Interviewer: The target is Immunity protein 50 from Actinacidiphila: MDGSDWLRLMDSSEALARLYTRPPDLASFDLFSVHIDERDTSLTLGFALDSLPERPPREWTEKGLNAFEFFLTFEGISHLRIDGWYGSRADSVTLTTGAPGEIRTEIRGDGFSASWDARRARVLRIRAYLAARHE

The starting nanobody, numbered sequentially along its chain, is: QVQLVESGGGLVQSGDSLRLSCTASGRTLSDEQVGWYRQAPGKRRELVADINDEGLTNYADSVKGRFTISRDNTKDTVYLQMNSLKPEDTAVYYCNAFFIELFRIYWGKGTQVTVSS

Structure prediction before any mutation:
């Protein structure tokens, strides 16, 4: 329930939602960036995958693109806690309804955890690209 | 250092159309996600529409079919075409943009749209 419904908590989510038949599990992506901007009290997460989503736009496959990324940004941040820093992958990323009008985010990974409340959350900058592949 | 500038607001009657424009000083909008939010007195700021760098769009349910967001990269401008305006559309309309290289969202100061019955 909670993990599968996270897109409903997000503004601007329609473009990402139509790339999948069900909202994807955020832990299946590489969380490659956590950015905090005190000037607007915001936190932005960058997620990437070295493959295309389940239902990619035709243009992506026609251009031979093989990876994509998107960002989730949270505004009006409060109760921010971050423990540990090893730059590891997230094992879980959970968005739930908090107090009225707030969204609670919790991240757990190997040697890393974070949580915060936000007044607004948005999906940003969905794009595909061509990633180099090495074996 | 980046400033977003909205224009095109005004007072109109129910059923009229308006076209809002958003530009940025000091940077281009051509490769960025740009959105329109609105805030009516006593209400929360809400998403109206946005468009990403690949042309993918989102709309609030309340404006679907009436409003169209578009991008003209030759003028470095993002537009919100607002048709069939209703008194409920009365609000300050804010442009925003996410600049990936700065990793930051910027907001404009807003433009007032007032729709009289």
């Amino acid at each position: 329930m909670d993990g599968s419904d996270w897109l409903r908590l997000m503004d601007s989510s329609e473009a990402l939602a139509r790339l999948y038949t069900r909202p994807p599990d955020l832990a299946s992506f590489d969380l490659f960036s956590v950015h905090i901007d005190e000037r607007d009290t915001s936190l932005t997460l960058g997620f990437a995958l070295d493959s295309l989503p389940e239902r990619p736009p035709r243009e992506w496959t026609e251009k031979g693109l093989n990876a994509f990324e998107f960002f989730l940004t949270f505004e009006g941040i409060s109760h921010l806690r971050i423990d540990g820093w090893y730059g590891s992958r997230a094992d879980s990323v959970t968005l739930t309804t908090g107090a009225p009008g707030e969204i609670r985010t919790e991240i757990r990974g190997d040697g890393f955890s974070a949580s915060w409340d936000a007044r607004r959350a948005r999906v940003l900058r969905i794009r595909a690209y061509l990633a180099a592949r090495h074996e | 250092q980046v400033q977003l500038v909205e224009s095109g607001g005004g007072l109109v009657q129910s059923g009229d159309s308006l076209r809002l424009s958003c530009t940025a000083s000091g940077r281009t909008l051509s490769d960025e996600q740009v959105g329109w939010y609105r805030q009516a007195p006593g209400k929360r700021r809400e998403l109206v529409a946005d468009i990403n760098d690949e042309g993918l769009t989102n709309y609030a349910d309340s404006v679907k079919g009436r409003f169209t967001i578009s991008r003209d990269n030759t003028k470095d401008t993002v537009y919100l075409q607002m048709n069939s305006l209703k008194p409920e559309d009365t609000a300050v309309y804010y442009c925003n943009a996410f600049f990936i290289e700065l990793f930051r969202i910027y907001w404009g100061k807003g433009t007032q749209v007032t729709v009289s019955s």

All structures and binding changes discussed here are computed predictions, not observations.

What does Q33L+R104E do to the binder?

Designer: Q33 in CDR1 hydrogen-bonds to the backbone of target V123 and R125. R104 in CDR3 forms a salt bridge with target D37, beside R39. Predicted affinity falls sharply, and no reliable complex emerges. Leucine cannot make those hydrogen bonds and glutamate may repel D37, so either could be responsible.

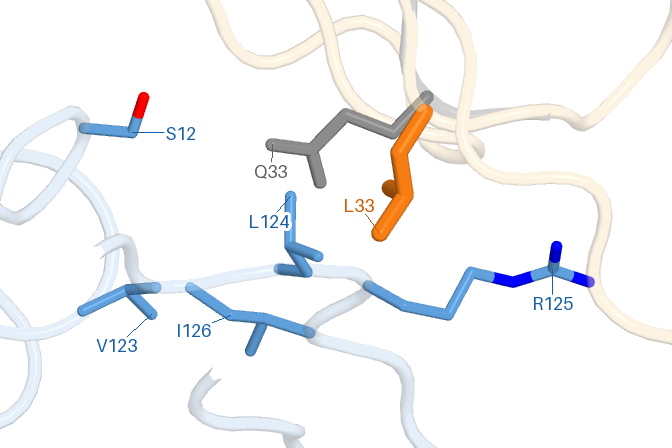
Q33L overlaid on the template's pose near target V123, L124 and R125, with the old side chain gray, the new one orange and the target blue. In every panel, a dashed line is a polar contact in that particular model; some don't hold up in repeat predictions, and the text doesn't count them.

Interviewer: What about D53G+E54Q+N58S, in CDR2?

Designer: D53 pairs with target R125, E54 hydrogen-bonds to target W60, and N58 to the backbone of target E14 and A15. Predicted affinity rises, making this the template. G53 gives up the salt bridge, but Q54 keeps W60 and adds target R127 and the A128 backbone. S58 bonds to the target backbone at S12 and A15. Q54's wider reach may help, though its share isn't isolated.

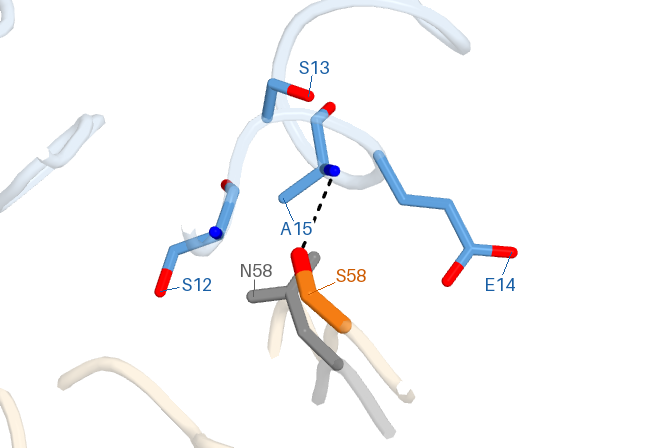
N58S beside target residues S12 to A15.

Interviewer: How does E32G+R104D fare?

Designer: E32 in CDR1 forms a salt bridge with target R125, while R104 lies against target R39. The calculation strongly disfavors the mutant and cannot place it with confidence. An acid beside R39 looks attractive, but target D37 is also near, and losing E32's charge pair may add to the cost.

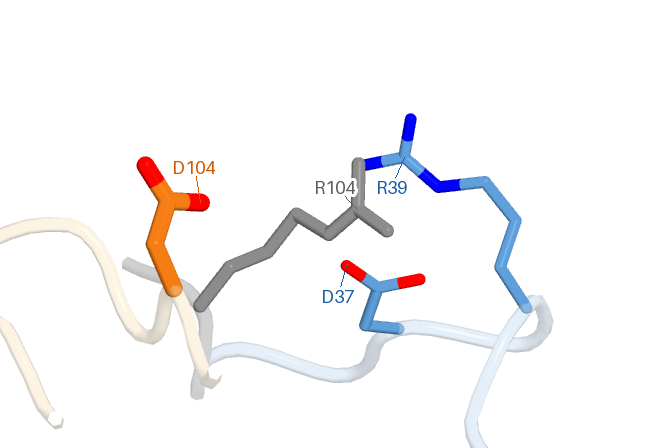
R104D superimposed on the template's pose, with target D37 and R39.

Interviewer: And S58Y+F103L?

Designer: S58 bonds to the backbone of target S12 and A15, and F103 in CDR3 rests on target H35, T44 and F71. Predicted affinity drops steeply, with no dependable binding geometry. Tyrosine may be too bulky for its spot, or leucine may cover the patch less well than a ring.

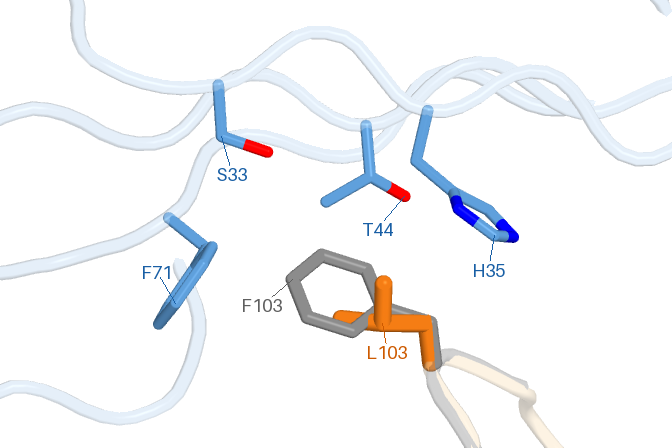
F103L laid onto the template's pose, near target H35, T44 and F71.

Interviewer: What happens with S58D+I100Y?

Designer: S58 has those same backbone bonds, and I100 in CDR3 touches target F71 and R125. This pair is favored by the calculation and joins the template. D58 bonds to the backbone of target E14 and A15, despite E14's like charge. Aspartate often suits the exposed amides at a helix's start, which may apply here. Y100 keeps isoleucine's partners, perhaps covering them better.

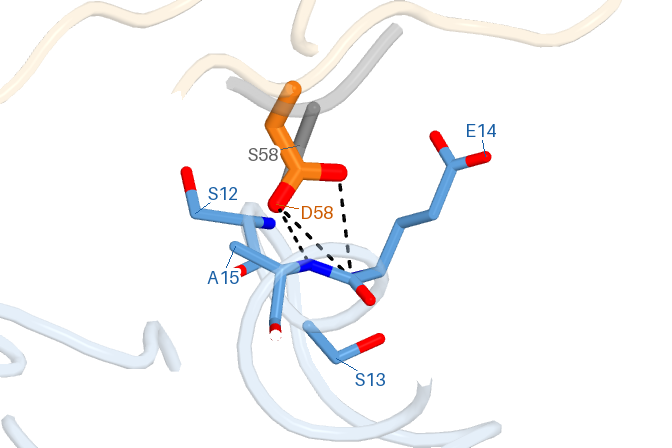
S58D with target S12, S13, E14 and A15.

Interviewer: What does L56Y do?

Designer: L56 in CDR2 sits against target A15 and I126. Predicted affinity falls. Tyrosine only grazes target A15, R18 and P57, and binder N52, Q54 and D58 each lose a bond to the target backbone. The larger side chain probably unsettles the loop.

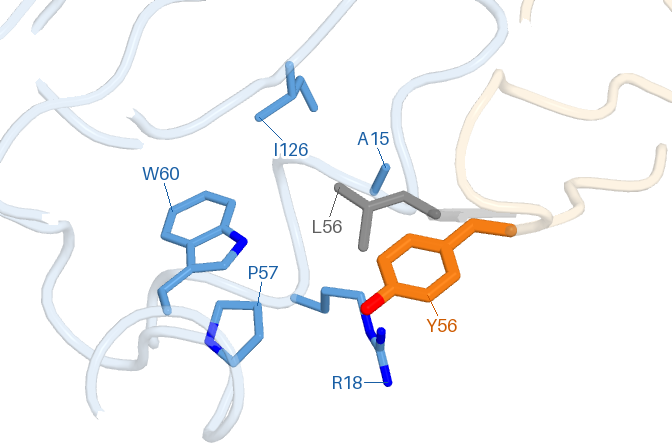
L56Y among target A15, R18, P57 and I126.

Interviewer: And F103S by itself?

Designer: That replaces the ring lying on target H35, T44 and F71. The mutant is heavily disfavored by the calculation, which finds no convincing complex. Small, polar serine presumably leaves this patch uncovered.

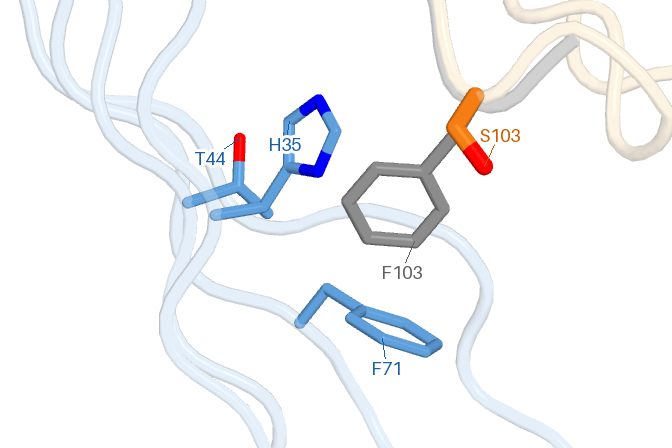
F103S overlaid on the template's pose, with target H35, T44 and F71.

Interviewer: What about N52F?

Designer: N52 in CDR2 hydrogen-bonds to the backbone of target I126. Predicted affinity rises greatly, and F52 enters the template. The ring spans target S12, A15 and the stretch from V123 to I126, while binder D50 gains a salt bridge with target R122. Filling the space between these target segments likely outweighs the lost hydrogen bond.

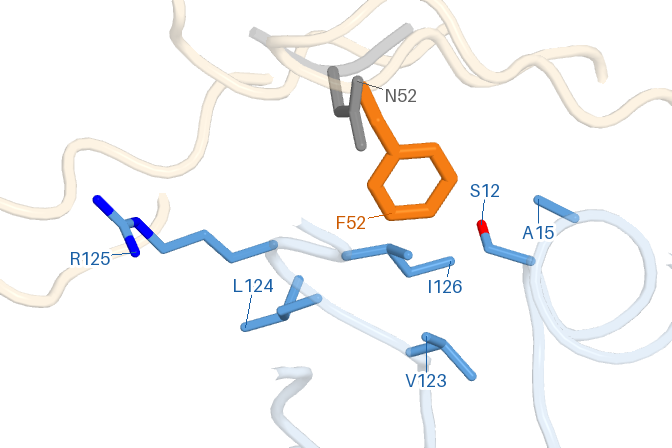
N52F with target S12, A15 and V123 to I126.

Interviewer: How does G35Y+Y100I+I105V compare?

Designer: G35 in CDR1 scarcely reaches target R122, Y100 contacts target F71 and R125, and I105 in CDR3 meets target L124. There is a large fall in predicted affinity. I100 and V105 keep those partners. Y35 reaches L124 and the target V123 backbone, but binder Q33 loses these very contacts, so tyrosine may be displacing a useful neighbor. The smaller CDR3 residues could also contribute.

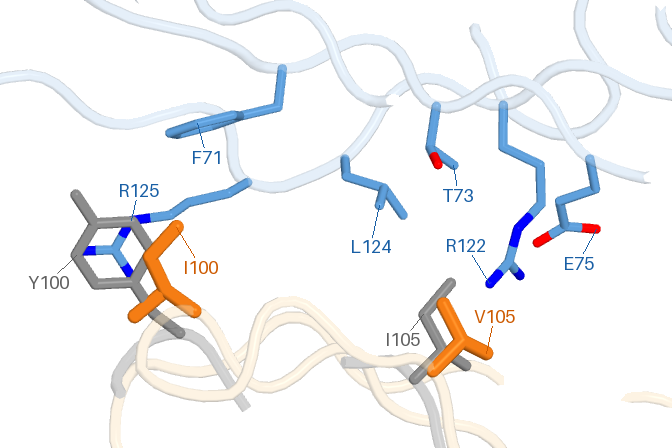
I105V and Y100I near target F71, L124 and R125.

Interviewer: And F52S+Q54F+Y100I?

Designer: F52 bridges the two target segments, Q54 holds target R127 and the A128 backbone, and Y100 lies on target F71 and R125. The calculation disfavors this by a wide margin. S52 merely brushes target A15, F54 shifts to target P57, W60 and I126, and I100 keeps the same partners. The new packing apparently cannot replace what is lost.

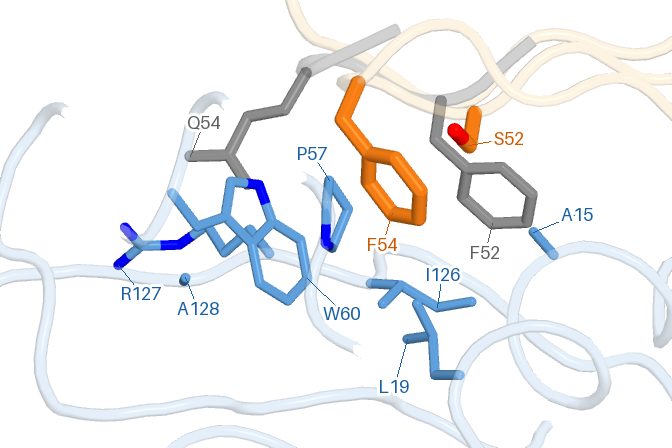
Q54F and F52S with target A15, P57, W60 and I126.

Interviewer: What does Q54V do alone?

Designer: Q54 lies along target R127 and bonds to the A128 backbone. Predicted affinity falls a long way. Valine makes only glancing contact with target W60 and I126, probably lacking both the length and the polar tip this site rewards.

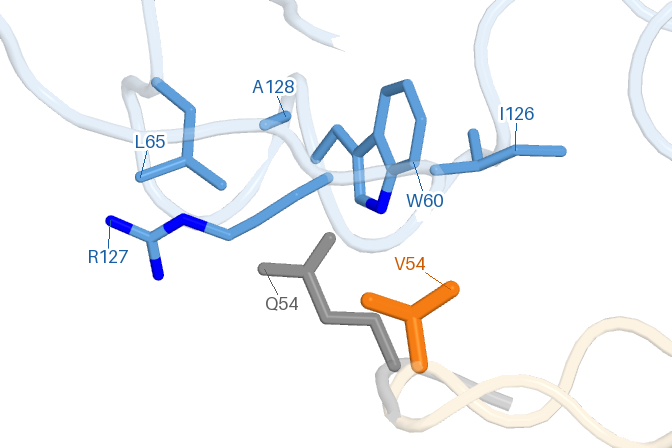
Q54V near target W60, I126, R127 and A128.

Interviewer: What about F52V+L56F+D58T?

Designer: F52 fills its gap, L56 now touches target W60 and I126, and D58 bonds to the target backbone from S13 to A15. The mutant is strongly disfavored by the calculation. F56 adds target A15, L19 and P57, but V52 retains only A15 and I126, and T58 loses the backbone bonds. Those losses plausibly dominate.

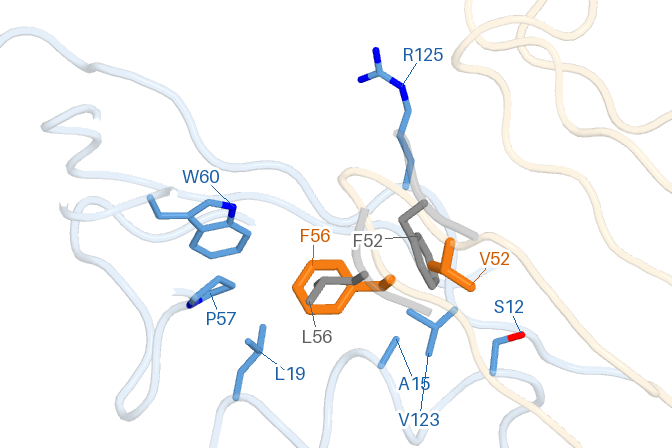
F52V and L56F among target S12, A15, L19, P57 and W60.

Interviewer: How does Q54V+Y100W fare?

Designer: Q54 engages target R127 and A128, and Y100 target F71 and R125. Predicted affinity falls, though less than with Q54V alone. V54 rests on target I126 and R127 without the backbone bond, and W100 keeps tyrosine's partners. The milder loss suggests that the larger ring partly compensates.

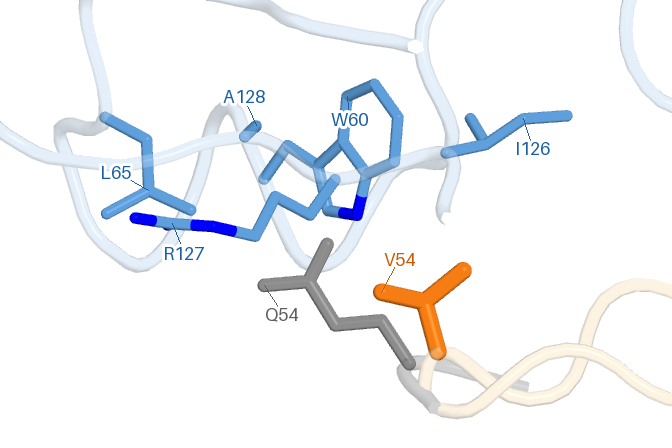
Q54V beside target I126, R127 and A128.

Interviewer: And F52I?

Designer: The template's ring touches target S12, A15 and V123 through I126. The calculation disfavors the swap. Isoleucine holds only I126, and binder D58 loses its bond to the A15 backbone. Hydrophobicity alone seems insufficient without the ring's breadth.

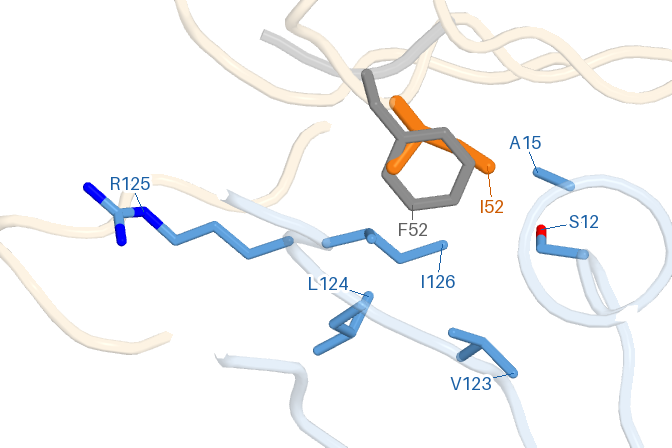
F52I with target S12, A15 and V123 to I126.

Interviewer: What comes of Q54F+D58S+Y100F?

Designer: Q54 and D58 both bond to the target backbone, and Y100 contacts target F71 and R125. Predicted affinity drops sharply. F100 keeps those partners, but F54 touches only target W60 and S58 only target S12. The missing backbone bonds are a likely cause.

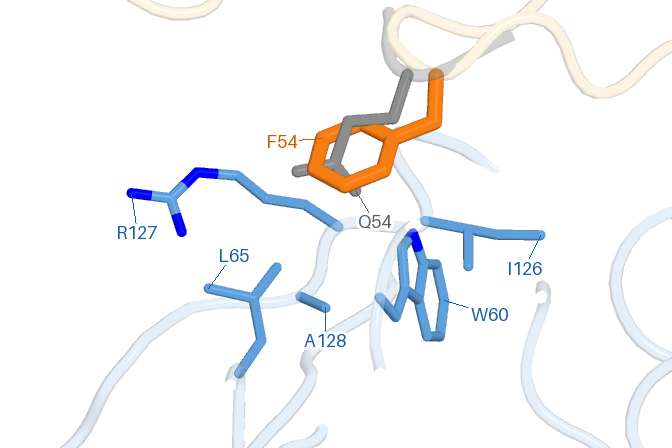
Q54F near target W60, R127 and A128.

Interviewer: And Q54F+Y100I?

Designer: Again Q54 starts on target R127 and A128, and Y100 on target F71 and R125. The calculation heavily disfavors the pair. F54 meets just target W60, I100 keeps its partners, and binder F52 loses target V123. Losing glutamine's hydrogen bond would fit the other mutants at 54, although I100 may share the blame.

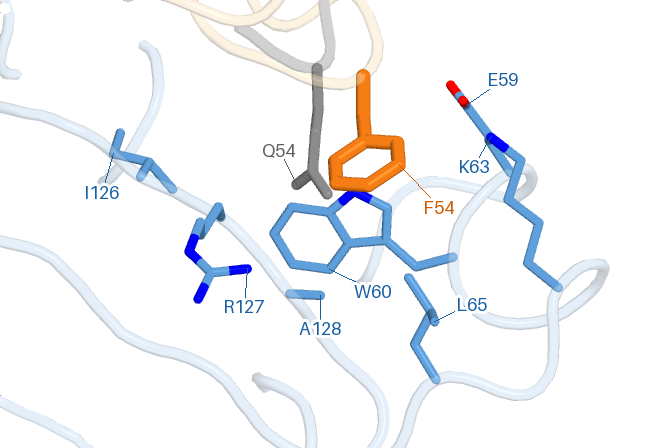
Q54F with target E59, W60, R127 and A128.

Interviewer: Which design comes out best overall?

Designer: The template carrying N52F+D53G+E54Q+N58D+I100Y, with a confidently modelled interface and predicted affinity far above the start: QVQLVESGGGLVQSGDSLRLSCTASGRTLSDEQVGWYRQAPGKRRELVADIFGQGLTDYADSVKGRFTISRDNTKDTVYLQMNSLKPEDTAVYYCNAFFYELFRIYWGKGTQVTVSS

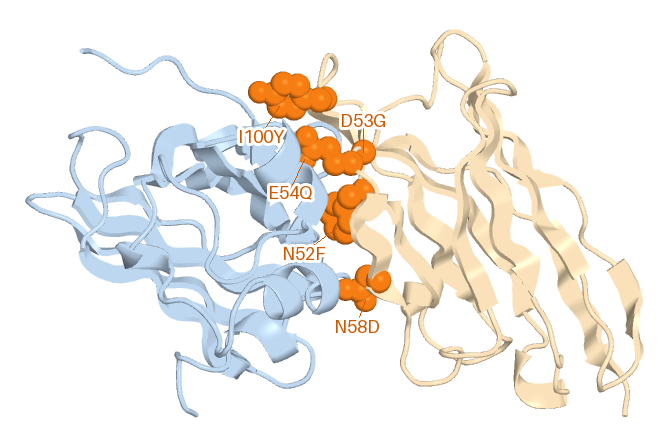
The whole final complex, with the target pale blue, the binder pale orange and side chains that differ from the start as orange spheres.

Interviewer: What does this target want from a binder?

Designer: Single mutations give the clearest evidence. The predictions favor phenylalanine at binder position 52, between target S12 and A15 on one side and V123 to I126 on the other, and phenylalanine at 103, over target H35, T44 and F71. They favor glutamine at 54, reaching the target A128 backbone, and leucine over tyrosine at 56.

Combined mutations more tentatively support aspartate at 58, an aromatic ring at 100, and keeping Q33 and R104. The predictions argue against shrinking 52 or 103, putting hydrophobic residues at 54 and, less certainly, placing acids at 104. Extra packing tends to be disfavored when it comes at the expense of the F52 ring or of existing bonds to the target backbone, with N52F itself the exception.